The target, a cupin domain-containing protein from Phenylobacterium: MAHLAVKNVSTLNLASLAQELSGAWGRSVLGDVGGVKLKLFRTDGQGLDPEVHEDWAEALLMVEGDLTLVLDGEDVRLSAGDLQLIPAGCVHAIRPGAKAAFLLFDPEP

The starting binder, a nanobody numbered sequentially along its chain: QVQLQESGGGLVQAGGSLRLSCAASGSVFGIGSMDWDRQAPGKQRELVATITDVGFAIYADSVKGRFTISRDNAKNTVYLQMNSLKPEDTAVYYCNAFKVDSSRKPRDYWGQGTQVTVSS

In silico complex, binder last:
């Protein structure tokens, strides 16, 4: 069996890709790894109302800018390069006013 | 509420082509990205292609060069042109629309799926 060389595996620059997104919660799904979707988001001032996922955790990797994540009522200021885990059952929100892009690791399809 | 209706699936011989369509209706204001996923029997659901509301597209490596996603924003419709089909493309194909509603709670809406079967 000949080895199958990996071809056409794209390298993505997340900061450049984020510039192609609408600042109004623009999103691009980048792929799946082990059942986890990689989702790139951009916001220019819009927040996210509180939500909770009882059955799965998420992770948020800051790509550009700054935002304030509210985790179970506590503010966490995040900036580019920060990785934040959001455990299952943790109520989370994003305060308005952020100009930011982030990568979400999301088991939800 | 957004309703998604896929069409264009069916049985095709290897090497053939199909074009899938997915029309969104209902409360369509605020639809951003639209995606195609697929799921073969016994396999995990996987992203096939995504397209932003400004037309930027990303493809799974397994379909690059063979599949093209496009959209018509006036019709709130996303398309998947599938060329050079292979038996491993056999799956149920699902359409997704990502919407941010007025409560700033993003939501995914999914269609019921359309079967694509590629025979050797």
């Amino acid at each position: 069996m000949a080895h199958l060389a990996v071809k056409n595996v794209s390298t993505l620059n997340l900061a450049s890709l984020a510039q192609e997104l609408s600042g109004a919660w623009g999103r691009s799904v980048l792929g799946d790894v082990g059942g986890v979707k990689l989702k790139l988001f951009r916001t220019d001032g819009q927040g996210l109302d509180p939500e909770v996922h009882e059955d799965w955790a998420e992770a948020l990797l800051m790509v550009e800018g700054d935002l304030t994540l509210v985790l179970d009522g506590e503010d966490v200021r995040l900036s580019a390069g920060d990785l934040q885990l959001i455990p299952a059952g943790c109520v989370h929100a994003i305060r308005p006013g952020a100009k930011a892009a982030f990568l979400l690791f999301d088991p939800e399809p | 509420q957004v309703q998604l209706q896929e069409s264009g699936g069916g049985l095709v011989q290897a090497g053939g082509s199909l074009r899938l369509s997915c029309a969104a209706s209902g409360s369509v204001f605020g639809i951003g990205s639209m995606d195609w996923d697929r799921q073969a029997p016994g396999k995990q659901r996987e992203l096939v292609a995504t397209i932003t509301d400004v037309g930027f597209a990303i493809y799974a490596d397994s379909v690059k060069g063979r599949f093209t996603i496009s959209r018509d924003n006036a019709k709130n419709t996303v398309y998947l042109q599938m060329n050079s089909l292979k038996p491993e493309d056999t799956a149920v194909y699902y359409c997704n629309a990502f919407k941010v509603d007025s409560s700033r709670k993003p939501r995914d809406y999914w269609g019921q799926g359309t079967q694509v079967t590629v025979s050797s």

The site centred on a target strand carrying Trp25, Arg27 and Val29, flanked by a helix with Leu17 and Glu20 and a loop with Leu48 and Asp49. The binder's CDR1 and CDR3 loops converged on target Arg27, with CDR3 continuing to the flanking loop. CDR2 lay against the helix, and framework residues added further contacts.

All structures and changes in binding described here were computed, not measured. Each candidate carried one binder mutation and was compared with the parent, the best design up to that point.

With F98I in place, the binder was predicted to fall far short of the parent. In CDR3, Phe98 had rested against target Arg27 and Phe41, whereas the isoleucine variant could not be placed reliably. An aromatic ring can stack on both an arginine and another ring, which a branched aliphatic chain probably could not imitate.

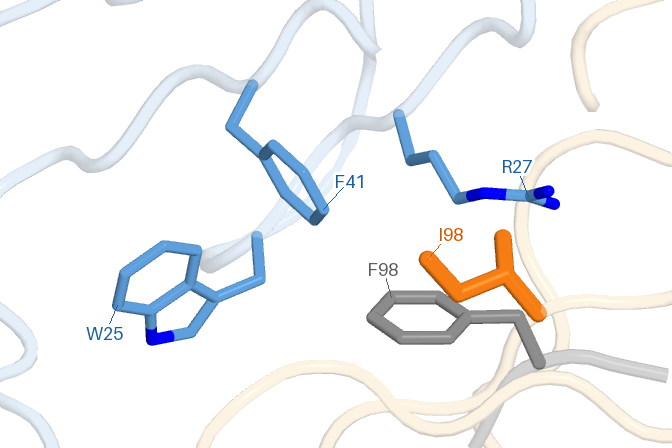
F98I near target Trp25, Arg27 and Phe41, with the old side chain gray, the new one orange and target residues blue. Only one of the repeated predictions is pictured each time, with dashes for its possible hydrogen bonds; the text goes by what most predictions agree on, which may be fewer bonds.

D35A pushed predicted binding downward. Asp35 in CDR1 had formed a salt bridge with target Arg27, and with alanine no dependable binding arrangement emerged. Removing the carboxylate likely left the arginine's positive charge less well balanced.

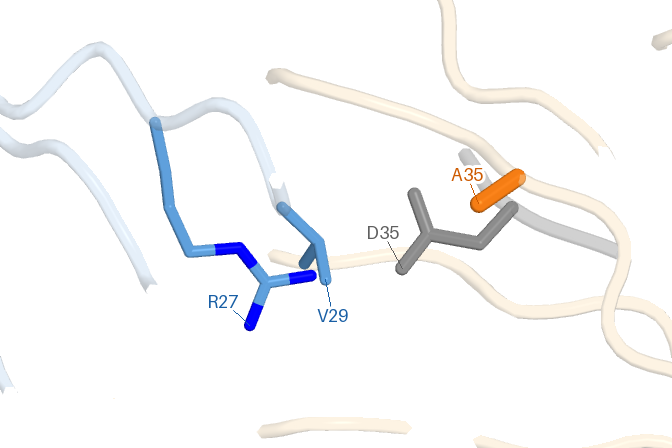
D35A with target Arg27 and Val29.

The F56I mutation seemed to help modelled binding, and this candidate became the parent. Phe56 in CDR2 had leaned on Leu17 and Glu20 of the target helix, while isoleucine kept only the Glu20 contact. The smaller side chain may have fitted more comfortably, though the contacts alone did not explain the gain.

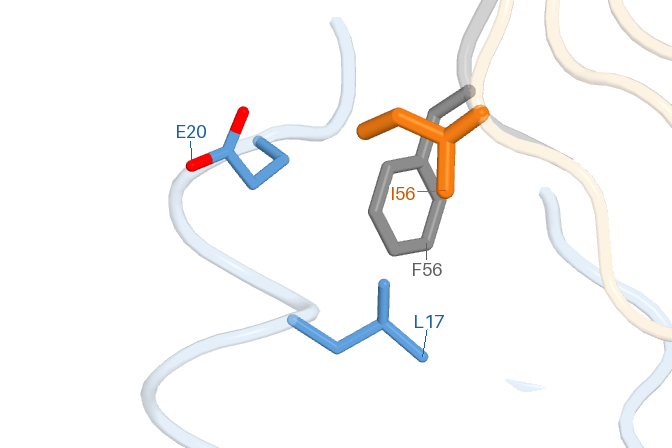
F56I with target Leu17 and Glu20.

The candidate carrying S33D underperformed the parent in predicted binding. In CDR1, the hydrogen bond from Ser33 to target Arg27 gave way to packing and a salt bridge, and binder Asp53 gained a hydrogen bond to target Ser22. However, binder Thr50, Val100 and Arg104 lost their packing against target Val29, Leu48 and Asp49, respectively. An attractive local charge pair apparently came at the expense of the wider fit.

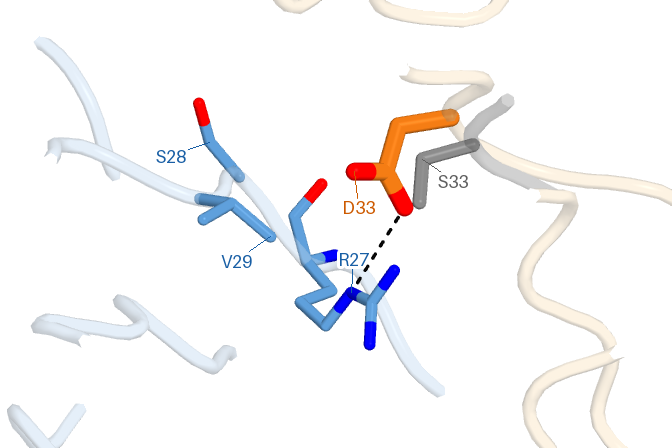
S33D with target Arg27, Ser28 and Val29.

Under D108Q, the interface was expected to become much weaker. Asp108 in CDR3 had made a salt bridge with target Arg27, and the glutamine variant gave no trustworthy complex. An amide can form hydrogen bonds but carries no charge, so the lost ion pair was a plausible cause.

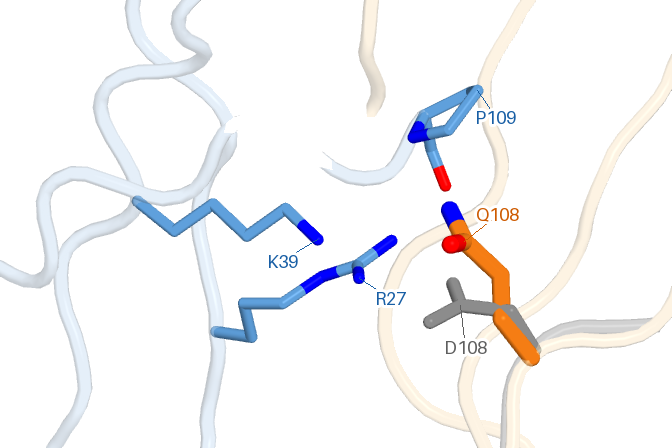
D108Q laid onto the parent's pose, with target Arg27, Lys39 and Pro109.

After D108W, computed affinity was far lower. The same salt bridge to target Arg27 was removed, and the binder's placement again became uncertain. Neither a polar amide nor a large ring had substituted for aspartate, suggesting that this position suited a short, acidic side chain.

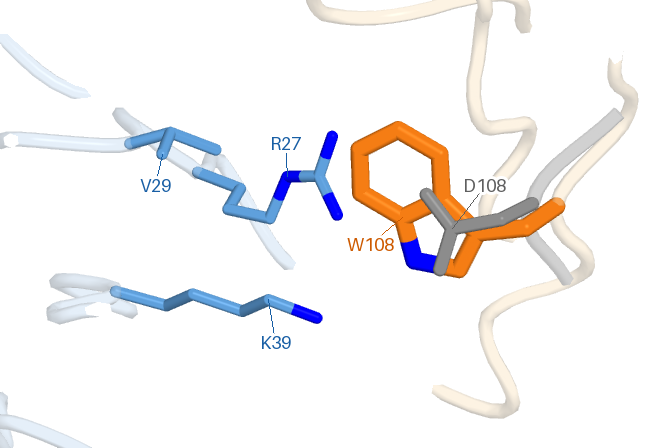
D108W laid onto the parent's pose, with target Arg27, Val29 and Lys39.

With P106M in place, the binder was predicted to outbind the parent, and the mutation was carried forward. Pro106 in CDR3 had touched target Leu48 and Glu51. Methionine kept Leu48, left Glu51 and reached Trp25 and Phe41. Its long, flexible side chain probably filled a hydrophobic patch that the compact proline ring could not span.

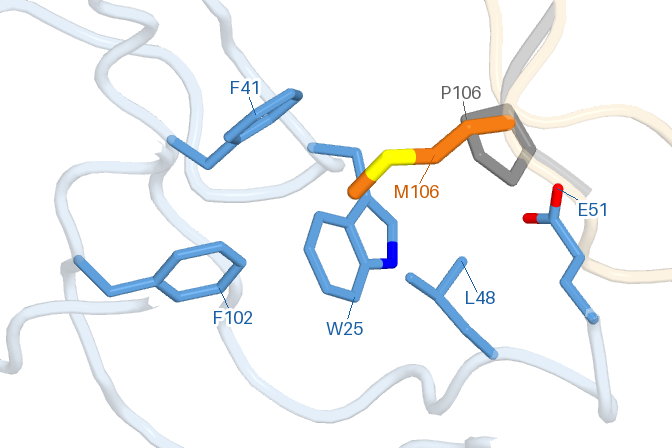
P106M with target Trp25, Phe41, Leu48, Glu51 and Phe102.

D53S drove predicted binding sharply downward. At this CDR2 position, aspartate and serine alike only grazed target Ser22, although framework Trp110 of the binder lost its contact with target Pro109. The local contacts did not account for so large a drop.

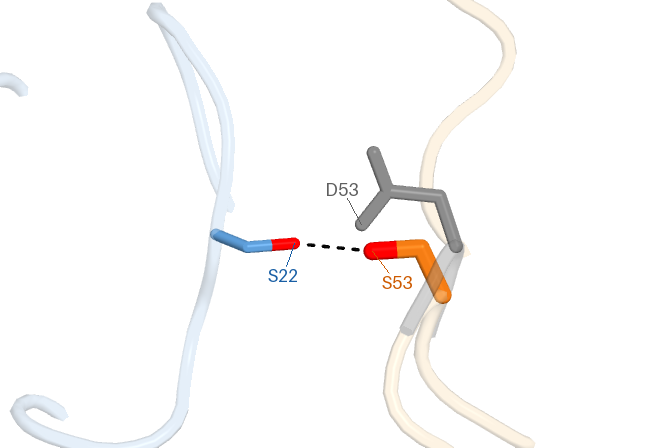
D53S with target Ser22.

The G32N mutation appeared to improve computed binding and joined the parent. Gly32 in CDR1 had made no lasting contact, whereas asparagine settled against target Gly26 and hydrogen-bonded to the backbone of Arg27. A short amide is well suited to exposed backbone groups, and here it likely gave the loop an extra hold on the strand.

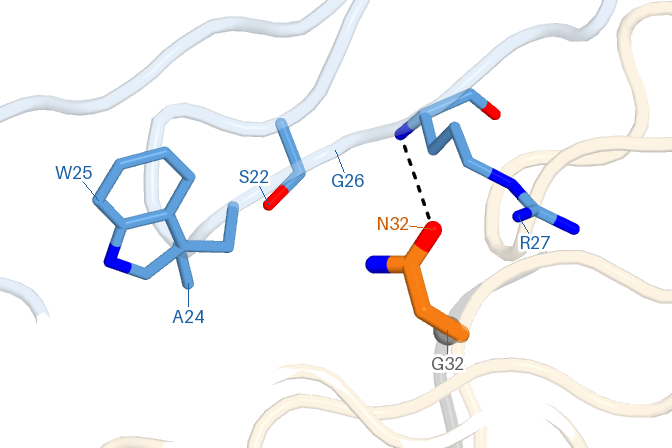
G32N with target Ser22, Ala24, Trp25, Gly26 and Arg27.

The candidate carrying M106P, a return to the original CDR3 residue, was predicted to bind less well than the parent. Proline retained target Leu48 but lost Trp25 and Phe41. New contacts from binder Ile56 to target Leu17 and binder Ile58 to target Leu30 did not compensate. This supported the idea that methionine's reach mattered, and Met106 stayed.

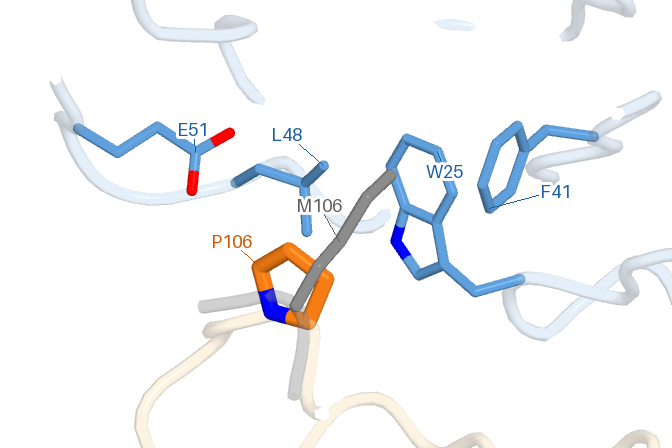
M106P with target Trp25, Phe41, Leu48 and Glu51.

Under I58Y, the modelled interface became neither clearly stronger nor weaker. Ile58 in CDR2 had packed against target Leu17, while tyrosine merely brushed target Ser28. The Leu17 contact therefore seemed dispensable, but with no gain the parent kept isoleucine.

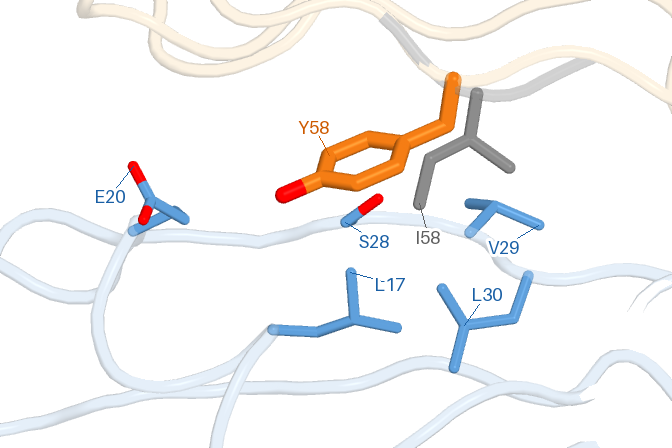
I58Y with target Leu17, Glu20, Ser28, Val29 and Leu30.

After R104K, predicted affinity was about the same, and Arg104 remained in CDR3. Lysine lost the salt bridge to target Asp49 but preserved the packing and the backbone-to-backbone hydrogen bond with that residue. Those shared contacts may have mattered more than the ion pair.

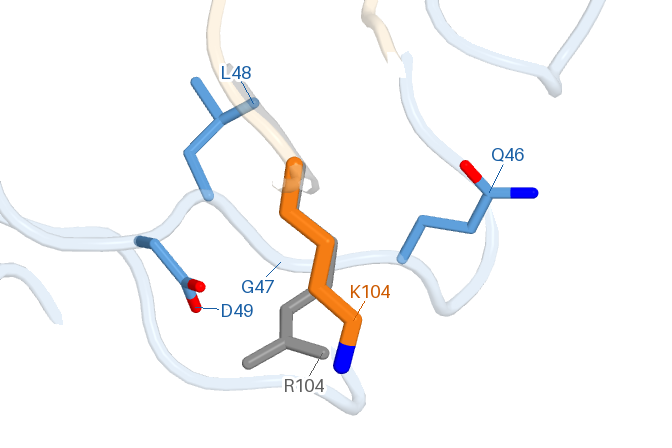
R104K with target Gln46, Gly47, Leu48 and Asp49.

With T52G in place, the binder was expected to underperform the parent. Thr52 in CDR2 had lightly touched target Leu21, Arg27 and Ser28, and glycine held no consistent contact. Those light touches may have added up, or glycine may have made the loop too flexible.

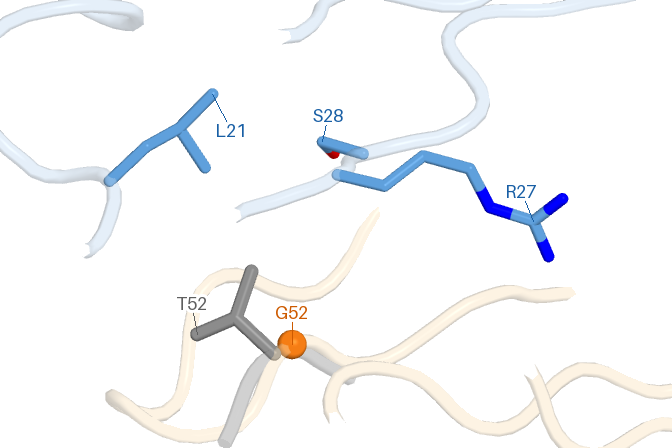
T52G with target Leu21, Arg27 and Ser28.

V54T left predicted binding essentially where it was and was not kept. Val54 in CDR2 had only skimmed target Glu20, while the similarly shaped threonine hydrogen-bonded to its backbone. A hydroxyl must give up bonds to water to make such a contact, which may have cancelled the benefit.

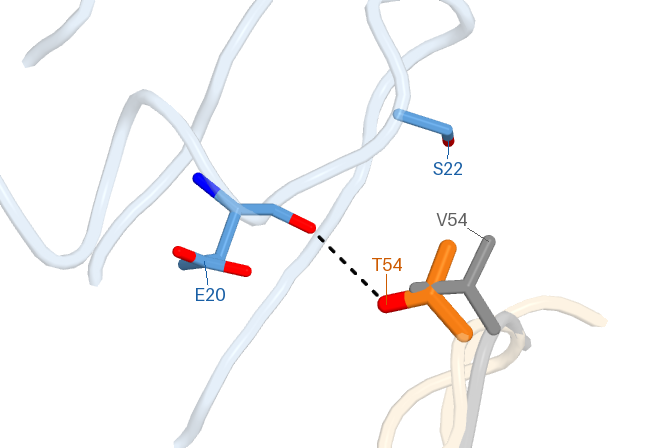
V54T with target Glu20 and Ser22.

The I56T mutation seemed to make little difference to modelled binding, so Ile56 stayed. Packing against target Glu20 was exchanged for a hydrogen bond to it. Together with F56I, this suggested that compact size counted for more than polarity at this CDR2 position.

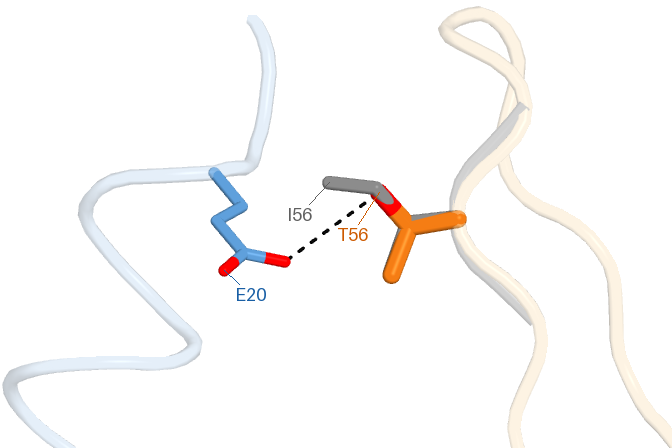
I56T with target Glu20.

The candidate carrying T50I fell far behind the parent in predicted binding. Both residues packed against target Val29 from CDR2, but contacts shifted elsewhere. Binder Asn32 traded its hydrogen bond to the target's Arg27 backbone for bonds to the Ala24 and Trp25 backbones. In the binder's framework, Leu47 lost its backbone hydrogen bond to target Asp32, and Trp110 left target Pro109. The extra bulk or missing hydroxyl may have nudged the whole binder out of position.

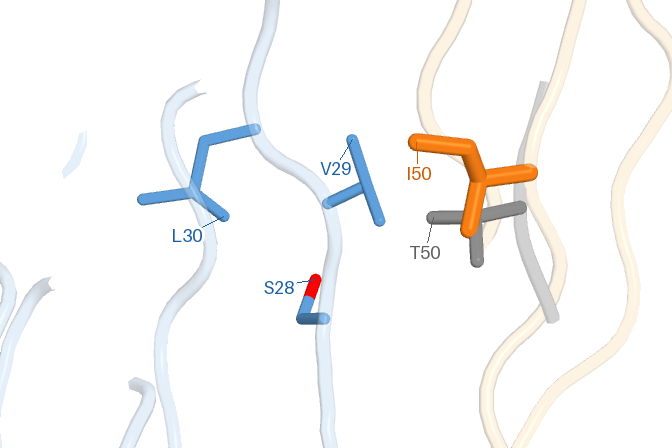
T50I with target Ser28, Val29 and Leu30.

Under F98L, the interface was computed to become much weaker. Where the CDR3 phenylalanine had lain against target Arg27 and Phe41, leucine yielded no convincing bound structure. Leucine and isoleucine had now fared alike, implying that hydrophobicity without the flat ring was not enough.

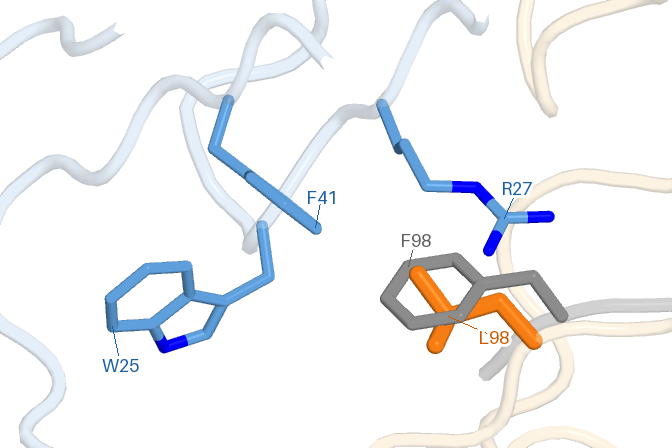
F98L with target Trp25, Arg27 and Phe41.

After N96Y, predicted affinity was far lower. Asn96 in CDR3 had hydrogen-bonded to target Arg27, and tyrosine only packed against it. Binder Asp108 also lost its salt bridge to that arginine, while binder Leu47 lost its packing against target Gly31 and its backbone hydrogen bond to Asp32. The large ring probably crowded the polar network around the arginine.

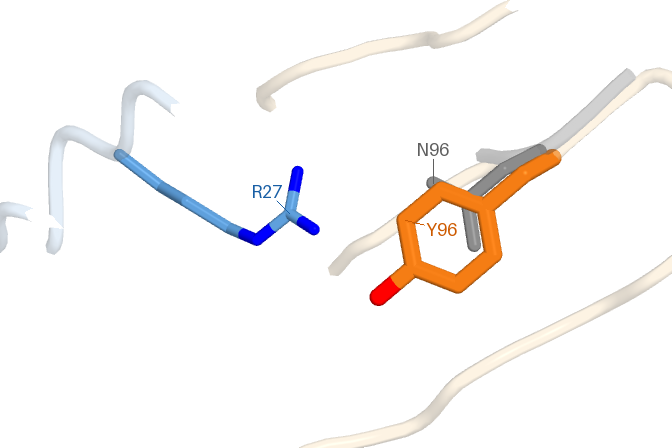
N96Y with target Arg27.

The best design combined G32N+F56I+P106M and was predicted to bind far better than the starting nanobody, with a confidently modelled interface.

Its sequence: QVQLQESGGGLVQAGGSLRLSCAASGSVFGINSMDWDRQAPGKQRELVATITDVGIAIYADSVKGRFTISRDNAKNTVYLQMNSLKPEDTAVYYCNAFKVDSSRKMRDYWGQGTQVTVSS

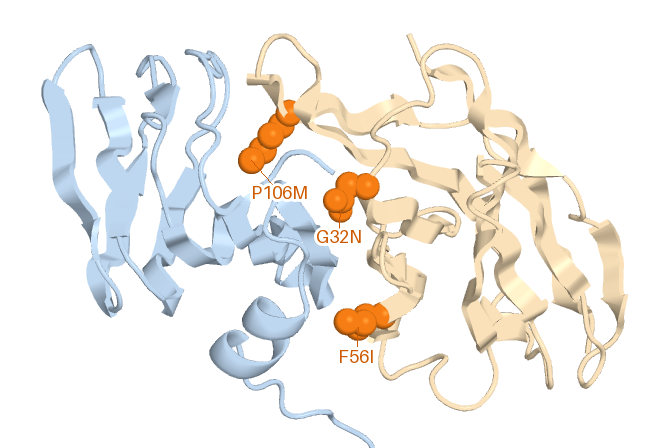
The whole final complex, with the target pale blue, the binder pale orange and the side chains that differ from the start as orange spheres.

Above all, the predictions favored a binder that surrounded target Arg27 with acidic side chains at Asp35 and Asp108, small neutral hydrogen-bonding ones at Ser33 and Asn96, and an aromatic ring at Phe98. Around this core, they rewarded an amide at binder position 32 to reach the target backbone, a long hydrophobic chain at 106 to cover target Trp25, Phe41 and Leu48, and a compact branched residue at 56 beside target Glu20. Binder positions 54, 58 and 104 tolerated the substitutions tried without any clear predicted gain.

The predictions disfavored removing the binder's charges or ring around target Arg27, and also adding an acid at position 33 or bulk at 96. They favored leaving binder Thr50, Thr52 and Asp53 alone, however modest their contacts looked. Several large predicted losses coincided with the framework's Leu47 or Trp110 losing contact with target Asp32 or Pro109, so mutations that disturbed this wider fit also appeared best avoided.